Engineer: The target is an SRPBCC family protein from a Solirubrobacterales bacterium.

Target sequence: MPTVTRKKKLSASPDQVYDLVSDPARLPDWWPRVVRVEDVAGRAGTERTRWTSVLGADSGRMLRLDYRCTAATRPRRYEWEHELDGTPYEAHLARQSFEIRITEAEGMSEVSLTTVNTLRGSARIAGFSMKKGQKELIDGALQALGKIFDGKAEG

Starting minibinder: MSDDDDYTLAEQLEHVAIVFGPLFLKHMDFASLLKLAEKVAEYQARERRRYRRRERRRRRDDDDDDRRRR

Predicted complex (target, then binder):
Amino acid sequence: MPTVTRKKKLSASPDQVYDLVSDPARLPDWWPRVVRVEDVAGRAGTERTRWTSVLGADSGRMLRLDYRCTAATRPRRYEWEHELDGTPYEAHLARQSFEIRITEAEGMSEVSLTTVNTLRGSARIAGFSMKKGQKELIDGALQALGKIFDGKAEG
Amino acid sequence: MSDDDDYTLAEQLEHVAIVFGPLFLKHMDFASLLKLAEKVAEYQARERRRYRRRERRRRRDDDDDDRRRR
């Protein structure tokens, strides 16, 4: 059951970080491969928010994945998960979720981004390999956040 | 090219790698991987058709919302 947590300090307040990361429409700015977000339903920053992320594959094909917010405690925590029911992925993946925790540290924000992937059946043998891919993914996301917030600070 | 074109196996595997990570493919047994790849292609084709229908309905609903702004 692979769980990966990566952290980054950002030159921004927790409220500033939270407002960006809790808005699904901002995902193309910082989440790898997201070209656009479609069909946002519910109030942004709440547990009832749902959306579709459109991801660009290297081939040029577009992949649509549905998500929902599962926890939102401004400015400290935002969590969302892949809506797996009825997708082909559910045969091998019981859960795929992402959590952001934001704490204030030394006048900055420390952002912890955690992925949880609960594999089913024989797919569980690939958990270590999935963990490596998720680390790269969330390192890329955190680095993009750094460009947004630390680039403005001209550190 | 049209998104309605059949996916190649390489494209199907690319989609699996995006959801599960690129190294996941090495650990899945071959028959299960092929079945997943086929189902991914079918699912994404359905999602493209749903999006096109939603896009037409959203444009209509946006027109209605403009007249009935809450």

Analyst: Every verdict on binding here, like every structure, comes from computation rather than measurement.

Engineer: Do the binder swaps E14Y and Q44I increase binding, decrease it or leave it unchanged?

Analyst: Predicted binding decreases, so the starting design remains the parent, our best so far. In helix 1, Tyr14 trades hydrogen bonds to the target's Asp58–Ser59 loop for one to target Arg33, while binder Ile18 loses its packing. In helix 3, position 44 lets go of target Leu63. Either swap could be responsible.

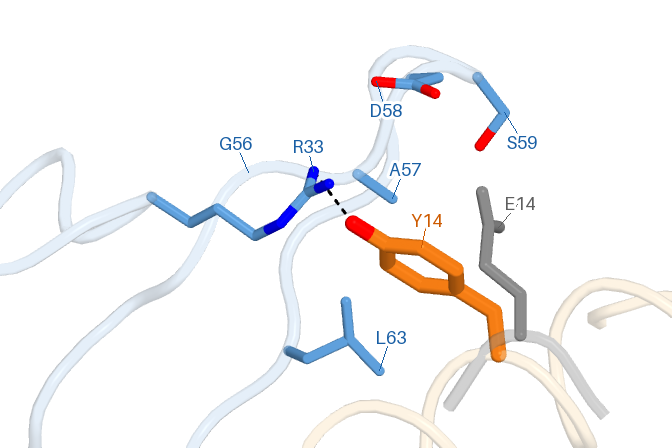
E14Y near target Arg33, Asp58 and Ser59, with the old side chain gray, the new one orange and target residues blue. Dashes in these pictures mark polar contacts in a single prediction; a bond that most other predictions lack is treated as absent in the text.

Engineer: What do D5Y and L36N do to the strength of the complex?

Analyst: They weaken it greatly in the prediction, leaving no reliable placement for the binder. In the parent, loop residue Asp5 makes a backbone hydrogen bond to target Arg61, and Leu36 in helix 3 rests against target Pro88 and His92. Polar asparagine may suit those rings poorly.

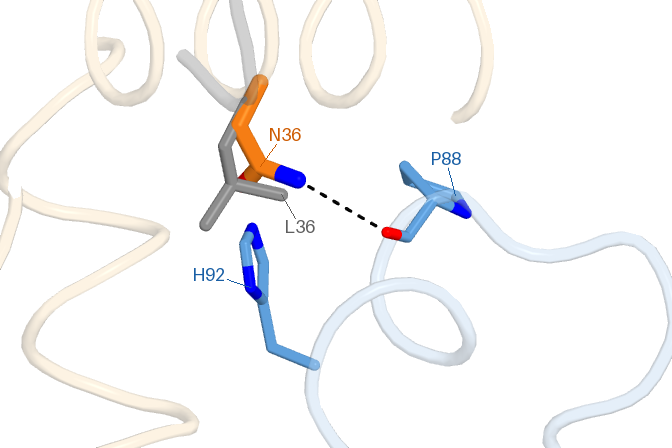
L36N beside target Pro88 and His92.

Engineer: Is V19E bad news for binding?

Analyst: Yes, predicted binding suffers. Val19 in helix 1 nestles against target Leu65 and Tyr89. Glutamate keeps Tyr89 and still hydrogen-bonds to target Gln96, but loses Leu65. A charge is probably costly in this greasy spot.

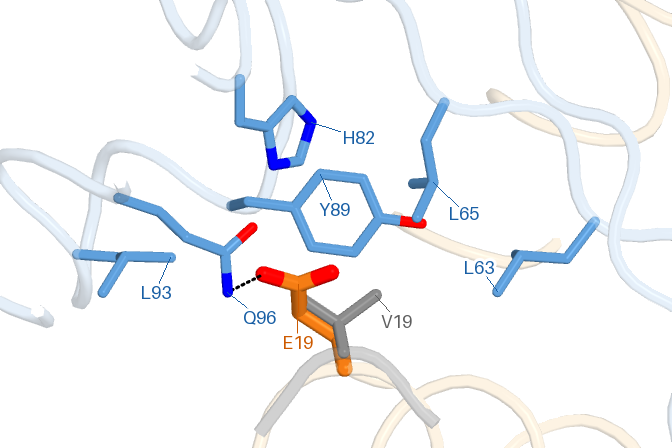
V19E among target Leu65, Tyr89 and Gln96.

Engineer: How would you classify F24K with Y51D?

Analyst: As a predicted decrease. Phe24 in helix 2 covers target Ala123 and Ala126, whereas lysine only grazes Phe128 and Ser129. In helix 3, Asp51 gives up tyrosine's contacts with target Glu38 and Arg64. The binder shifts, and its Leu23 and His27 lose their hold too.

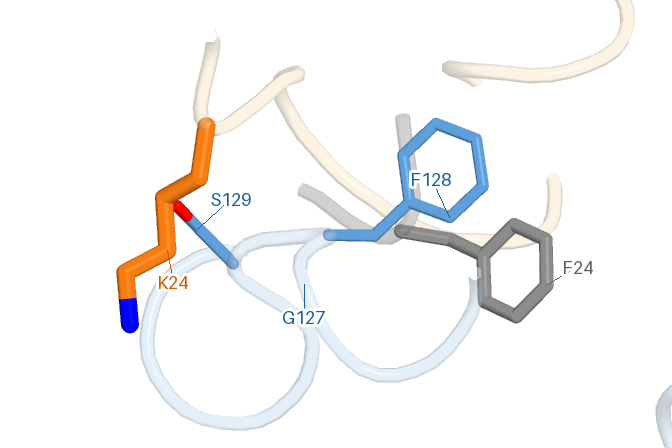
F24K near target Phe128 and Ser129, with the old binder overlaid on the new pose.

Engineer: What do P22S and Y51R do to the complex?

Analyst: Nothing notable is predicted, and the parent stays. Position 22 in helix 2 has no lasting target contact either way. Arg51 gains a salt bridge to target Asp39 but sits against the target's positive Arg64, so the effects may cancel.

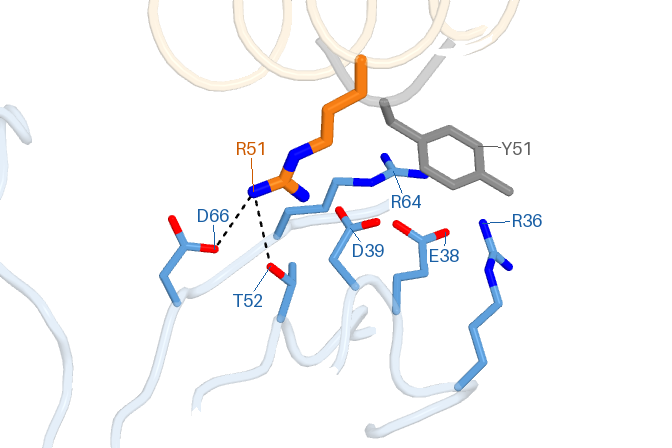
Y51R near target Glu38, Asp39 and Arg64.

Engineer: Does V40A hurt?

Analyst: No, predicted binding rises, and this mutant becomes the parent. Val40 in helix 3 touches target Pro88 and Tyr89; alanine keeps only Tyr89. That tyrosine now also meets binder Leu36 and hydrogen-bonds to binder Gln44, so the smaller side chain may let the helix settle better.

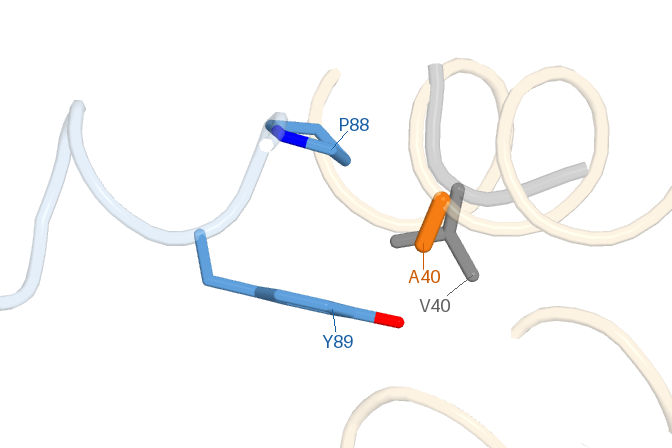
V40A facing target Pro88 and Tyr89.

Engineer: With F24L and S32K, is binding up, down or unchanged?

Analyst: Down, by prediction. Leu24 keeps target Ala126 but loses Ala123, suggesting that the larger ring covers this patch better. Position 32 in helix 3 only skims the target before and after, though its swap could contribute.

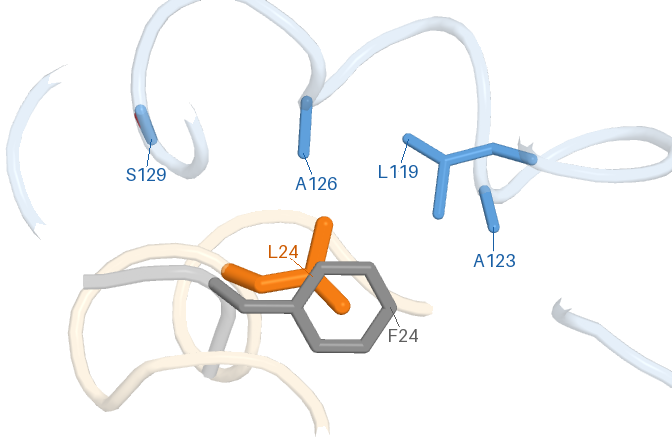
F24L near target Ala123 and Ala126.

Engineer: How do E11Q and L36N affect the complex?

Analyst: The modelled complex is far weaker, with no dependable pose. Glutamine removes the charge behind Glu11's salt bridge from helix 1 to target Arg61. Asparagine replaces a leucine lying against target Pro88, Tyr89 and His92. Both L36N mutants fare very poorly, which casts suspicion on that swap without isolating it.

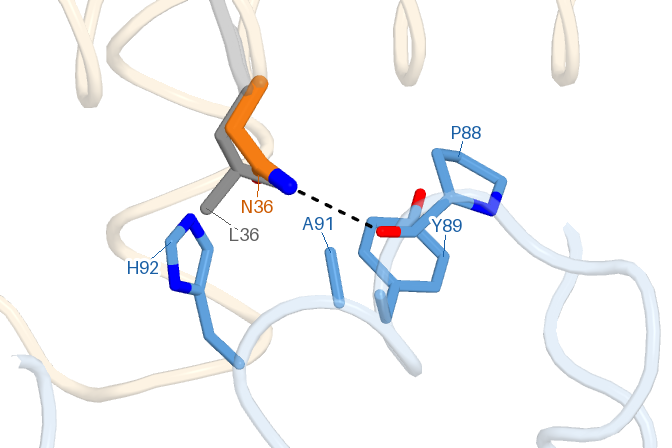
L36N beside target Pro88, Tyr89 and His92.

Engineer: Are E11Y and Q44Y bad news?

Analyst: Yes, predicted binding suffers badly, and again the binder's position is uncertain. Tyr11 cannot form the salt bridge to target Arg61. Tyr44 adds bulk where glutamine hydrogen-bonds to target Tyr89 and the Arg64 backbone. Lost charge, crowding or both could explain it.

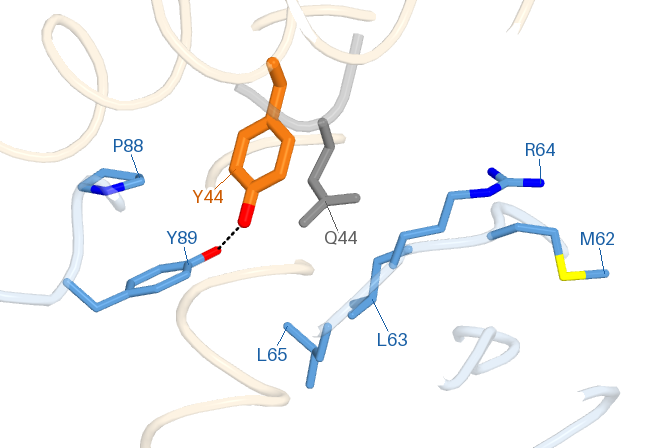
Q44Y near target Leu63, Arg64 and Tyr89.

Engineer: Which way does binding go with H15A and E47R?

Analyst: It increases in the prediction, and both swaps enter the parent. Ala15 in helix 1 touches target Leu63, as histidine does. In helix 3, Glu47 lies against target Arg64; arginine keeps that contact and adds a salt bridge to target Asp66 and a hydrogen bond to target Thr52. That pairing is a plausible cause, but H15A may contribute.

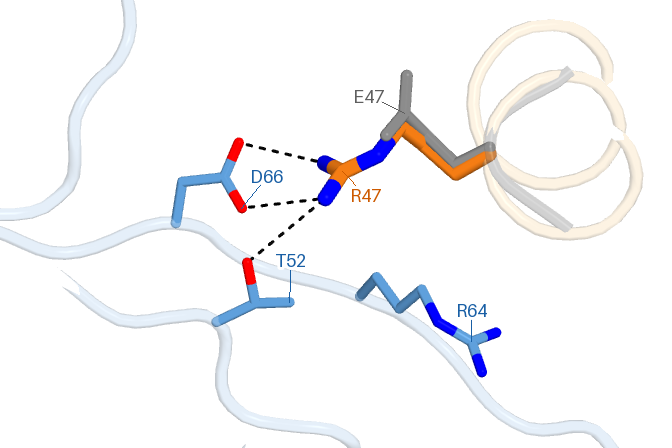
E47R with target Thr52, Arg64 and Asp66.

Engineer: What does R47Y do to the complex?

Analyst: It is predicted to weaken it. Tyrosine still touches target Arg64 and hydrogen-bonds to Thr52 and Asp66, but the salt bridge is gone. As a lone swap, it suggests that the positive charge matters.

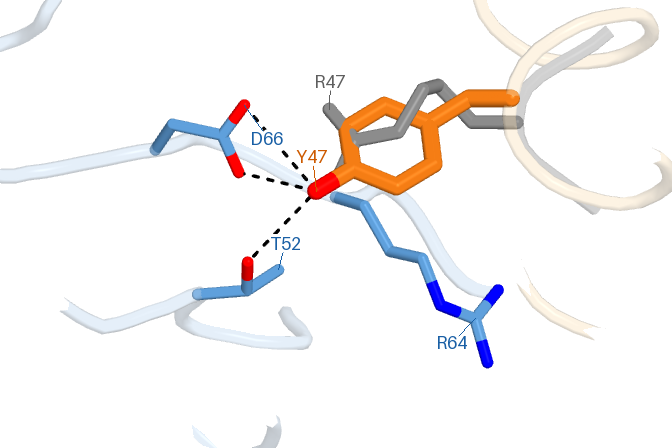
R47Y with target Thr52, Arg64 and Asp66.

Engineer: Is Q44S bad news?

Analyst: No, it is predicted to be about neutral, and the parent keeps Gln44. Serine merely brushes target Met62 and Leu63, dropping the hydrogen bonds to Tyr89 and the Arg64 backbone. Those bonds appear dispensable.

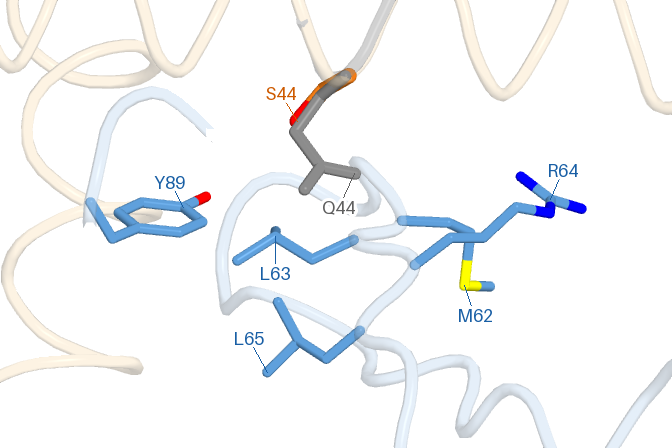
Q44S near target Met62, Leu63, Arg64 and Tyr89.

Engineer: How do you classify Q44E with R47E?

Analyst: As a large predicted decrease. Glu44 keeps target Leu63 but loses glutamine's hydrogen bonds. Glu47 loses target Thr52 and puts a negative charge beside target Asp66. Since serine is tolerated at 44, the added negative charge is a likelier cause than glutamine's missing bonds.

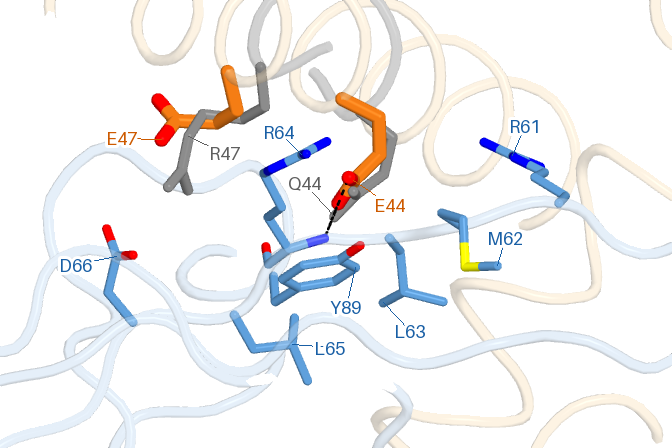
Q44E and R47E near target Leu63, Arg64, Asp66 and Tyr89.

Engineer: What do L23D and Y43F do to binding strength?

Analyst: Little, by prediction, so neither is kept. Asp23 in helix 2 retains target Ser129 but loses Lys132. Phe43 in helix 3 sits on target Thr87 and Pro88 just as tyrosine does, so the hydroxyl seems unnecessary.

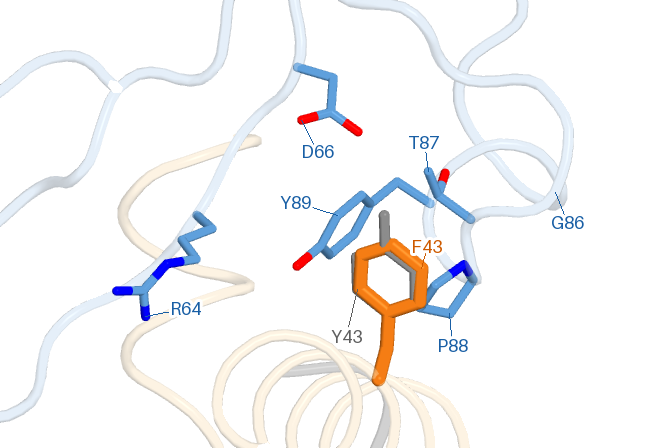
Y43F against target Thr87 and Pro88.

Engineer: Do F20H and R47A hurt?

Analyst: Yes, predicted binding falls. Phe20 in helix 1 fills a largely hydrophobic pocket of target Tyr89, His92, Leu93, Leu119 and Met130; the more polar histidine keeps only Leu93. Ala47 still touches target Arg64 but loses Thr52 and Asp66. Either loss could account for the drop.

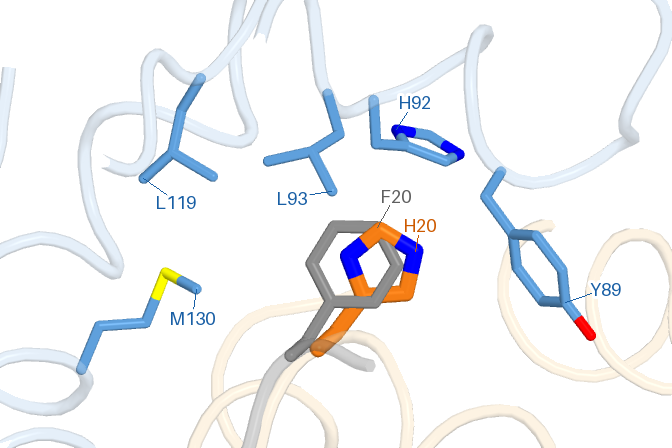
F20H among target Tyr89, His92, Leu93, Leu119 and Met130.

Engineer: Do E38Q and R48Y raise binding, lower it or leave it alone?

Analyst: They raise it in the prediction, and both are kept. In helix 3, position 38 has no persistent target contact either way. Arg48 hydrogen-bonds to the target's Met62 backbone but sits near its positive Arg61, while tyrosine only grazes target Arg64. Relief of that repulsion may help, although neither swap appears alone.

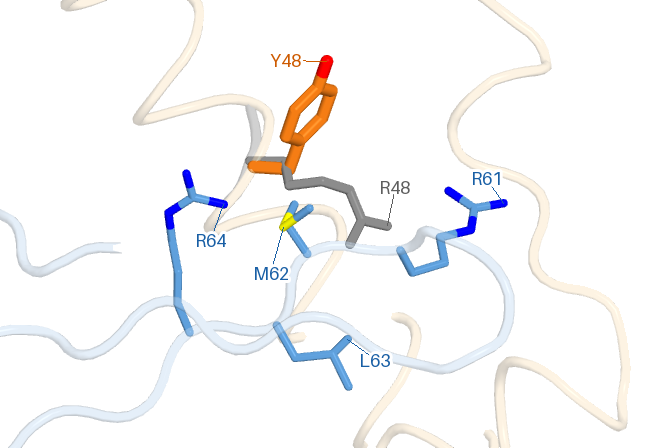
R48Y near target Arg61, Met62 and Arg64.

Engineer: Which design is best overall?

Analyst: That last mutant, carrying H15A, E38Q, V40A, E47R and R48Y. It is predicted to bind far better than the start, with a confidently modelled interface.

Final sequence: MSDDDDYTLAEQLEAVAIVFGPLFLKHMDFASLLKLAQKAAEYQARRYRRYRRRERRRRRDDDDDDRRRR

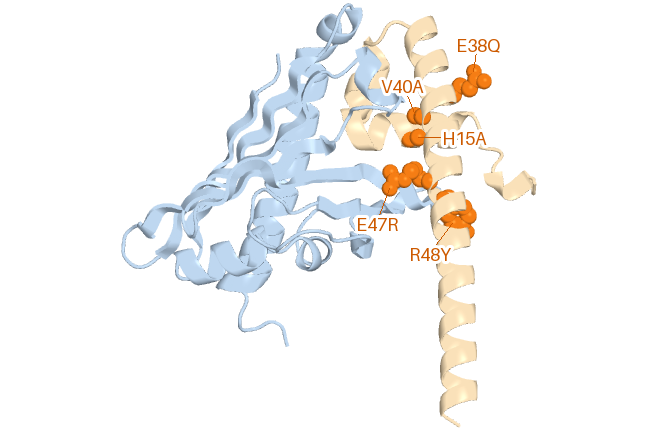
The final complex, with the target pale blue, the binder pale orange and side chains that differ from the start as orange spheres.

Engineer: So what does this target want from a binder?

Analyst: The predictions favor a hydrophobic center around target Tyr89, His92 and Ala126, supplied by binder Val19, Phe20, Phe24 and Leu36, with a small alanine at 40 and an aromatic ring at 43. Around it they favor matched charges: binder Arg47 facing target Asp66, and probably binder Glu11 facing target Arg61. Binder position 44 accepts glutamine or serine.

They disfavor a charge at binder position 19 and tyrosine in place of Arg47. On the weaker evidence of paired swaps, they also disfavor polar replacements at 20, 24 and 36, acidic residues at 44 and 47, and a positive charge at 48 near target Arg61.